# An antibody Fv against a bacterial VOC domain protein

The starting design is an antibody Fv that sits across several strands and the adjoining loops of a bacterial VOC domain-containing protein. Every structure and outcome here is computed, and none is measured.

Target: MDRAYKPQGYSSVSPYVVANGAQSVIDFLVESFDARQTRRYDMPDGSIMHAEVQIDDTVVMIADGGDGNPAFPIWLHVYVPDVDSSYRRALEAGGLAVDEPKEREGDPDRRGGVKDPAGNTWWIATQVS

Starting design: VH: EVQLVQSGAEVKKPGESLKISCKGSGYTSNLYFVAWVRQMPGKGLEWMGMIYPLASATRYSPSFQGQVTISADKSITTAYLQWSSLKASDTAMYYCARLDVGFGSDRYYWGQGTLVTVSS VL: DIVMTQTPLSSPVTLGQPASISCRSSQSLVHSDGNIRLSWLQQRPGQPPRLLIYKASDRASGVPDRFSGSGAGTDFTLKISRVEAEDVGVYYCMQDLNGLWTFGGGTKVEIK

Co-folded model of the target and the binder:
């Protein structure tokens, strides 16, 4: 690559999660989806200015909310090798059940859903057909 | 490239107020903070504090808490360092520095410095 | 506050010879992401500081490969393999582990 317009290892679009209690979201992602924190910058009071976690091939950016940067719950979809295992791990990590993993006729995905501790919804799927 | 351009040198008397500026150009991200660093004549570097403009969050070194005010105007990508009442001991070079934390790289940029001279 | 102790205070060097600068922190500079929050700055006479090394060992863009950083935990070293005239100046280590920066006292590199 002669001249790259973006850094190696980043998708052209990256989610940015702003949460009240951003550390709880990071912990949830590590425990649920084998996320690995790769970059971390804190404010002196211990709140998170900017963090990045890697889930498989995707970087998810995460920060604590504040007055000029309010938290806002979002919906995300994640493909995992085994949706039943990841769903169970997400509940054990403090997630709230939204939809139990199910197959539907004509749908290639087995899918479930959880809310993380900050109220973001994670739809979790494994392609089964 | 990011460039930081600081306001010009100042000659002041004790008790006067002063506000110096640090204007950024060439930015492609708002994921950064700006720090102010003092260098007294013939001395090393001292961190005074910082601002994260997106969240309007400031932090001061304990040595400078209550001595200066750090602020920013996001609309013109400018940070400020301000004294309400200058002392002769405030005579120094003042640098702004910026850390960009976006997207895969840590980049530190430094302004050219603003010399502040406070004398009776 | 994290205290940064830098030695030597002055390093007079014959042109073309190596220089080595040490920096010790009062606590580990390894962050929860595994990155080391130690940087080296160069300040040439009459100029602002310039980043040389970050994350203890990564060269900043445009920095010659004669500059190298090493170290882990609390002990760090900046090396210049062959000092050139343009390397004259003061070198600082700096930490930014918790968003609060502290600097070493500086090391003056000069040609003898």
């Amino acid at each position: 690559m002669d001249r790259a317009y973006k850094p190696q290892g980043y998708s052209s679009v990256s989610p940015y999660v702003v949460a009240n209690g951003a550390q709880s979201v990071i912990d949830f992602l590590v425990e649920s989806f084998d996320a690995r924190q790769t970059r971390r910058y804190d404010m002196p009071d211990g709140s998170i200015m900017h963090a990045e976690v890697q889930i498989d091939d995707t970087v998810v950016m995460i920060a604590d909310g504040g007055d000029g940067n309010p938290a806002f719950p979002i919906w995300l979809h994640v493909y995992v090798p085994d949706v039943d295992s990841s769903y169970r791990r997400a509940l054990e990590a403090g997630g709230l059940a939204v939809d139990e993993p199910k197959e539907r006729e004509g749908d290639p995905d087995r899918r479930g859903g959880v809310k993380d501790p900050a109220g973001n919804t994670w739809w979790i799927a494994t392609q089964v057909s | 490239e990011v460039q930081l351009v600081q306001s010009g040198a100042e000659v002041k008397k004790p008790g006067e107020s002063l506000k110096i500026s640090c204007k950024g150009s060439g930015y492609t991200s708002n994921l950064y903070f700006v720090a102010w660093v003092r260098q007294m004549p013939g001395k090393g570097l001292e961190w005074m504090g910082m601002i994260y403009p997106l969240a309007s969050a400031t932090r001061y070194s304990p040595s400078f808490q209550g001595q200066v005010t750090i602020s920013a105007d996001k609309s013109i990508t400018t940070a400020y360092l301000q004294w309400s009442s200058l002392k002769a001991s405030d005579t120094a070079m003042y640098y702004c520095a910026r850390l960009d934390v976006g997207f895969g790289s840590d980049r530190y940029y430094w302004g050219q410095g603003t010399l502040v001279t406070v004398s009776s | 506050d994290i205290v940064m102790t830098q030695t030597p205070l002055s390093s007079p060097v014959t042109l073309g010879q190596p220089a080595s600068i040490s920096c010790r922190s009062s606590q580990s500079l390894v962050h929860s992401d595994g990155n080391i929050r130690l940087s080296w700055l160069q300040q040439r006479p009459g100029q602002p500081p310039r980043l040389l090394i970050y994350k203890a060992s990564d060269r900043a863009s445009g920095v010659p490969d004669r500059f190298s950083g090493s170290g882990a935990g609390t002990d760090f070293t900046l090396k210049i393999s062959r000092v050139e005239a343009e390397d004259v100046g003061v070198y600082y280590c700096m930490q930014d582990l918790n968003g609060l920066w502290t600097f070493g006292g500086g090391t003056k590199v000069e040609i003898k």

Numbering is sequential along each chain. Binder residues carry VH or VL, and unprefixed residues belong to the target.

CDR-L1 lies along the target strand from Q37 to Y41, hydrogen bonding to its backbone. CDR-H3 meets R39 and Y41 on the same strand, CDR-H2 covers M43 and P44 in the loop that follows, and CDR-H1 rests on Y16 and M49. This Fv is our first working design.

## The rim and the M49 patch

The first design is VH L54Y with VL S32T. The original leucine rests against N69, and the serine hydrogen bonds to Q37.

Against this target, the variant is predicted to be about as good a binder as the working design, which stays. The tyrosine keeps N69 and bonds to the G68 backbone, while the threonine preserves the Q37 bond. VH V101 loses a backbone bond to R39, so gains and losses may cancel.

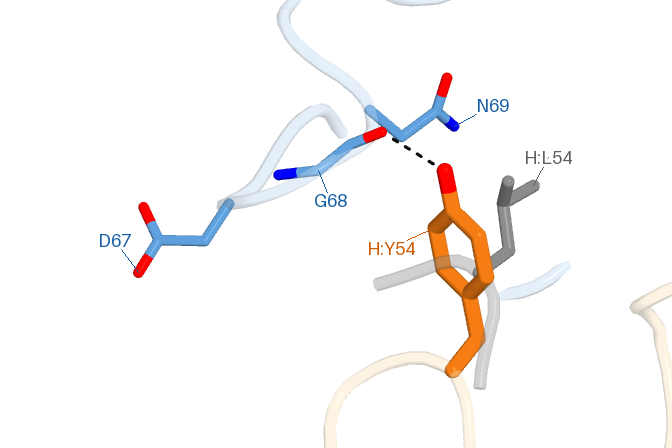
VH L54Y beside D67, G68 and N69, with the old side chain gray, the new one orange and target residues blue. The close-ups each come from a single predicted structure, whose polar contacts are dashed; the text goes by what most predictions agree on, which may be fewer bonds.

Next comes VH L31I/V101I. The leucine touches Y16, while the valine lies against Y41, M49 and H50 and bonds to R39 through its backbone.

The predicted change in binding is essentially none, and neither mutation is kept. VH I31 adds H50, VH I101 keeps the valine's packing, and the R39 bond passes to VH G102. Both sites seem to tolerate a similar aliphatic side chain.

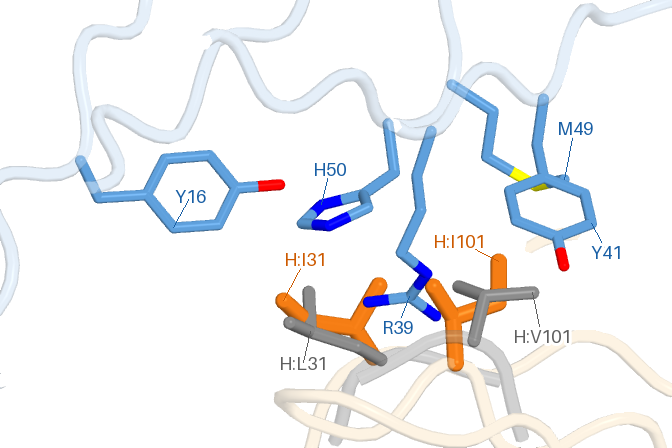
VH V101I and VH L31I with Y16, R39, Y41, M49 and H50.

VH Y52F/S105A/D106Y changes a tyrosine touching M43 and M49, a serine whose backbone bonds to R39, and an aspartate that forms a salt bridge with R39 and a hydrogen bond with Y41.

As modelled, this binder performs like the working design and is set aside. VH F52 trades M49 for P44, VH A105 keeps the backbone bond, and VH Y106 only packs against Y41. New contacts elsewhere, including a bond from VH N30 to N69, may offset the lost salt bridge.

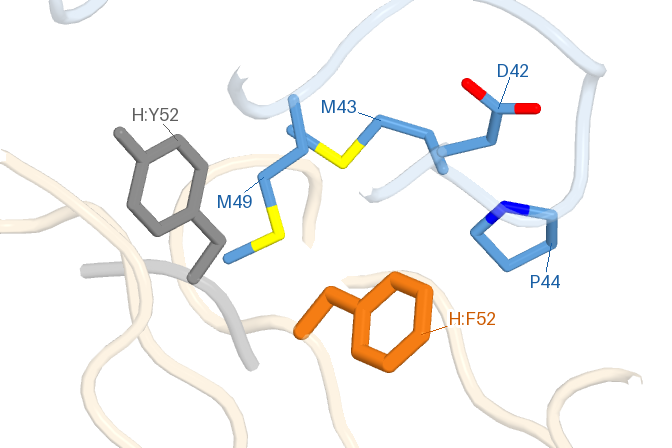
VH Y52F with D42, M43, P44 and M49.

## The R39 strand and the loops facing CDR-H2

VH S105E with VL D33Y alters two contacts with the strand. The serine's backbone bonds to R39, and the aspartate fits against Q37, R39 and R40 while bonding to the R40 backbone.

This variant probably binds far worse, and it is dropped. The prediction finds no reliable placement, so there are no new contacts to read. A bulky ring may not fit where the short aspartate meets the strand, though the glutamate could also contribute.

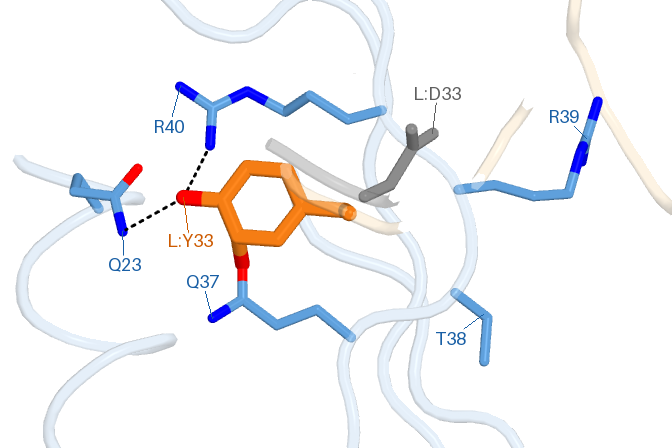
VL D33Y with Q23, Q37, T38, R39 and R40.

VH A55R/D106M replaces an alanine that just grazes G68 and the aspartate paired with R39 and Y41.

The variant should bind more tightly, by prediction, and becomes the working design. VH R55 stretches along M43 and G66 and bonds to the D64 backbone, whereas VH M106 hardly engages R39 or Y41. Arginine's reach and polar tip plausibly outweigh the lost salt bridge, although neither mutation is tested alone.

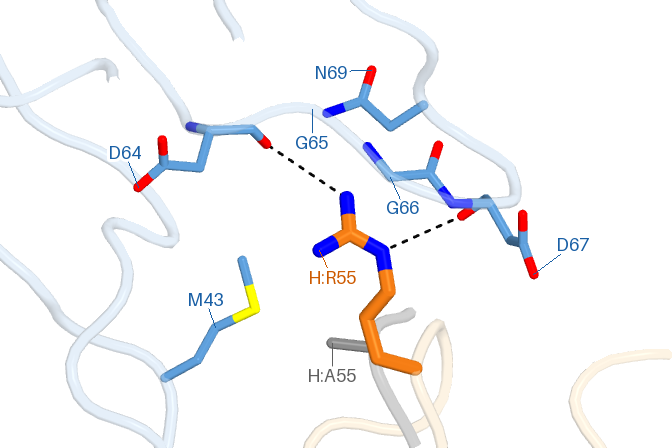
VH A55R with M43, D64, G66 and nearby residues, with the old binder laid onto the new pose.

In VH L54V with VL S32Q, both original residues are now peripheral: the leucine skims D67 to N69, and the serine skims Q37.

The computed binding call is about unchanged, so the working design stays. Both replacements remain at the fringe, and VH L31 loses its contact with Y16. These two sites probably contribute little here.

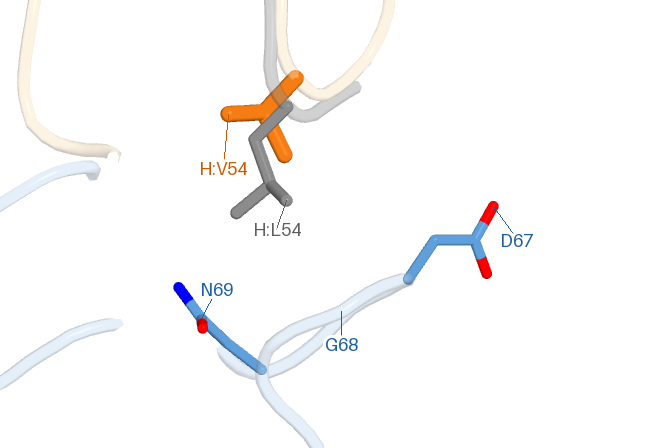
VH L54V beside D67, G68 and N69.

VH R55L with VL D33Y exchanges the arginine spanning M43, G66 and D64, along with the aspartate lying against Q37 to R40.

The variant is predicted to be a far worse binder and is discarded. It has no dependable modelled arrangement. Leucine cannot make arginine's side-chain hydrogen bond, but VL D33Y is common to both large losses so far, making it the stronger suspect.

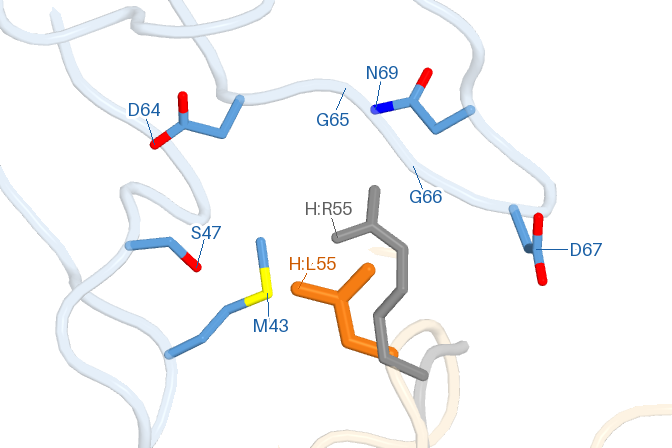
VH R55L laid onto the earlier design's pose, with M43, S47, D64, G66 and nearby residues.

VH Y52W/V101I comes with VL N35R. The tyrosine touches M43 and M49, the valine contacts R39, Y41 and M49, and the asparagine bonds to the T38 backbone.

No clear change in binding is predicted, and none of these is kept. VH W52 adds P44, and VH I101 reproduces the valine's contacts. VL R35 retains the T38 bond but lies against R39, where charge repulsion may cancel the extra packing.

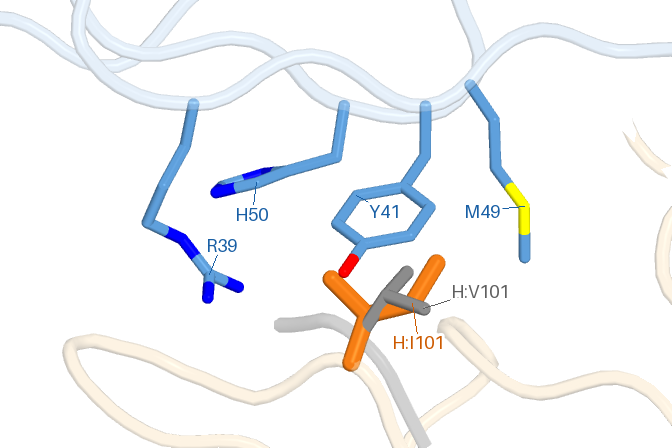
VH V101I with R39, Y41, M49 and H50.

## CDR-H3 between Y10 and Y41

VH S105R/M106D changes a serine that now only brushes R39 and a methionine sitting loosely by R39 and Y41.

In the prediction, this binder outperforms the working design and replaces it. The restored VH D106 regains its salt bridge to R39 and its bond to Y41, and the VH R105 backbone bonds to R39. A carboxylate suits this pairing of a cation and a hydroxyl, though the arginine may share the credit.

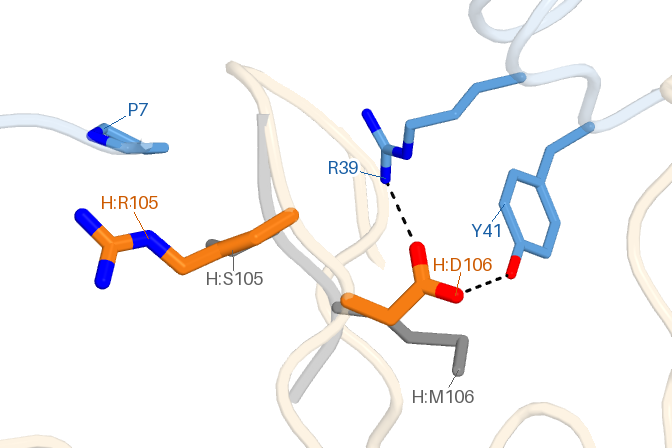
VH M106D and VH S105R with P7, R39 and Y41.

Next is VH G104W with VL D33Q. The glycine's backbone bonds to Y10 and E52, and the aspartate holds the R40 backbone.

This variant probably binds far worse and is not kept. The whole Fv shifts: VH W104 lands on Q54, VL Q33 only grazes R36, and VH Y52 leaves M43 and P44. Crowding by tryptophan, loss of the aspartate's bond, or both could explain the move.

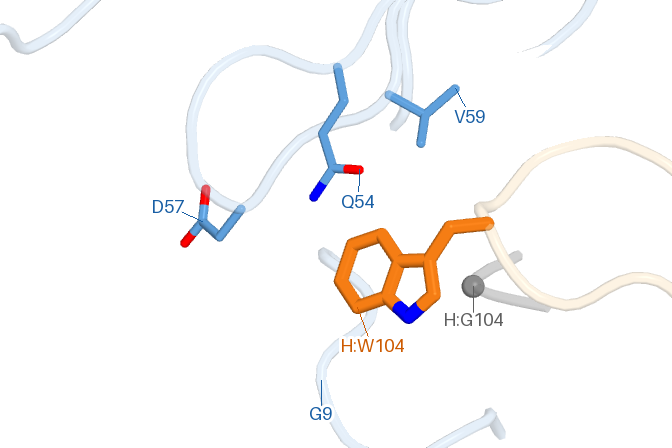
VH G104W with G9, Q54, D57 and V59, with the old binder laid onto the new pose.

VH L31K/F33V/G104A changes a leucine on Y16 and M49, a phenylalanine now scarcely reaching Y41, and the glycine bonded to Y10 and E52.

The variant is expected to bind more tightly and becomes the working design. VH A104 keeps the Y10 bond and adds packing against that residue, VH K31 retains M49, and VH V33 makes little contact. Meanwhile VH R55 gains a salt bridge to D45 and a bond to S47, and VH R105 loses its R39 bond. A methyl group may fill a small space by Y10, but no single mutation can be credited.

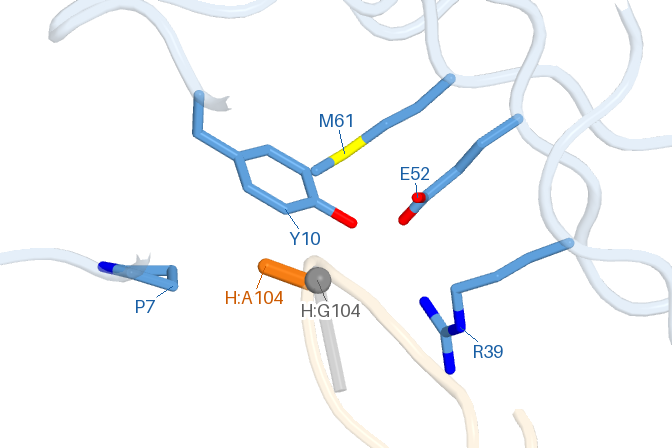
VH G104A with P7, Y10, R39, E52 and M61.

## The P44 loop and the light chain's edge

VH A57F with VL R37Q replaces an alanine resting on P44 and an arginine that bonds to the R40 backbone and lies against Y41.

The computed binding call is weakened, so the working design stays. VH F57 spreads over M43, P44 and D45, but VH Y52 loses P44 and VH L54 loses M43. VL Q37 hardly reaches the strand. The ring may displace its neighbours, and glutamine may be too short to stand in for arginine.

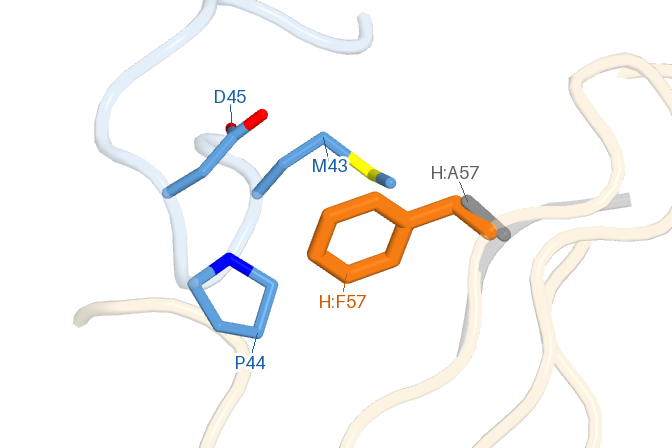
VH A57F with M43, P44 and D45, with the old binder laid onto the new pose.

VH K31V comes with VL D33E/K55E. VH K31 touches M49, VL D33 lies along T38 to R40, and VL K55 sits near the similarly charged R39.

The variant is predicted to be a far worse binder and is dropped. VH V31 keeps M49 and VL E55 forms a salt bridge with R39, yet VL E33 loses the R40 bond and only skims R36 and Q37. Since glutamate preserves the charge, aspartate's length seems to matter, although the other mutations could contribute.

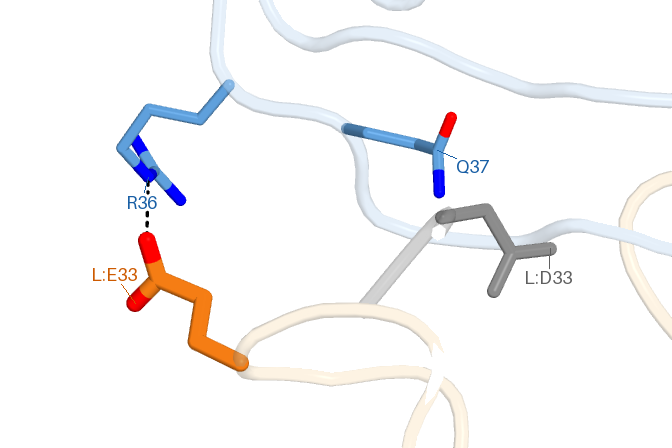
VL D33E with R36 and Q37, with the old binder laid onto the new pose.

In VH Y52R/R55K/F103E, the original tyrosine covers M43, P44 and M49, and the arginine engages M43, D45 and S47. The phenylalanine touches Y16, with backbone bonds to R39 and H50.

The predicted change in binding is a large decrease, and the working design stays. VH R52 loses P44, VH K55 loses D45 and S47, and VH E103 loses Y16 and H50. Charged side chains probably substitute poorly for the rings, and lysine lacks arginine's broad bonding group.

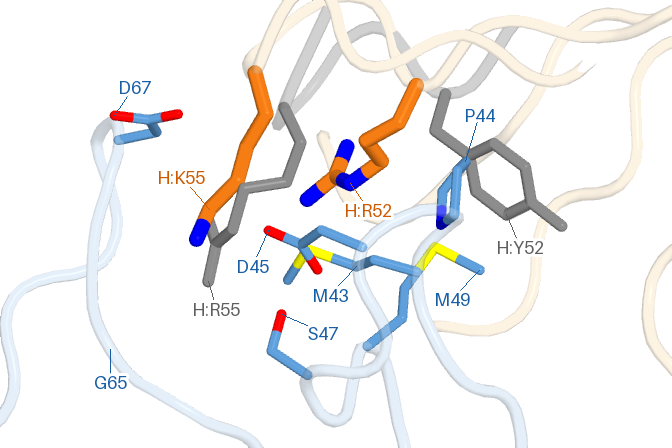
VH R55K and VH Y52R with M43, P44, D45, S47, M49 and nearby residues.

## The whole interface

The best design in the series carries VH L31K/F33V/A55R/G104A/S105R and an unchanged VL. It is predicted to bind far better than the start, with a confidently modelled interface.

Final design: VH: EVQLVQSGAEVKKPGESLKISCKGSGYTSNKYVVAWVRQMPGKGLEWMGMIYPLRSATRYSPSFQGQVTISADKSITTAYLQWSSLKASDTAMYYCARLDVGFARDRYYWGQGTLVTVSS VL: DIVMTQTPLSSPVTLGQPASISCRSSQSLVHSDGNIRLSWLQQRPGQPPRLLIYKASDRASGVPDRFSGSGAGTDFTLKISRVEAEDVGVYYCMQDLNGLWTFGGGTKVEIK

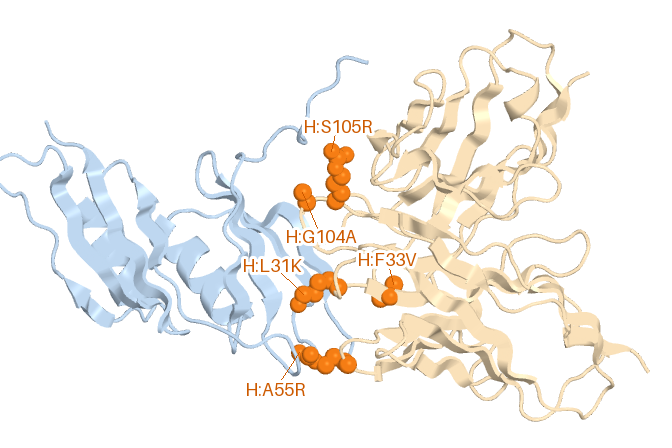
The final complex, with the target pale blue, the binder pale orange and side chains that differ from the start as orange spheres.

The predictions favor a binder that holds the backbone of the T38 to Y41 strand, using aspartate at VL 33, a hydrogen bonding side chain at VL 35 and arginine at VL 37. Aspartate at VH 106 complements R39 and Y41, though some designs manage without it.

Around M43, P44 and M49, they favor an aromatic ring at VH 52, arginine at VH 55 and a branched aliphatic residue at VH 101. Phenylalanine at VH 103 and a small alanine at VH 104 suit Y16 and Y10. VH 54 and VL 32 tolerate the alternatives tried.

Above all, the predictions argue against replacing VL D33, since every design that does so fares far worse. With less certainty, because the mutations come in groups, they also discourage bulk at VH 57 or VH 104, charge at VH 52 or VH 103, and shortening the arginines at VH 55 or VL 37.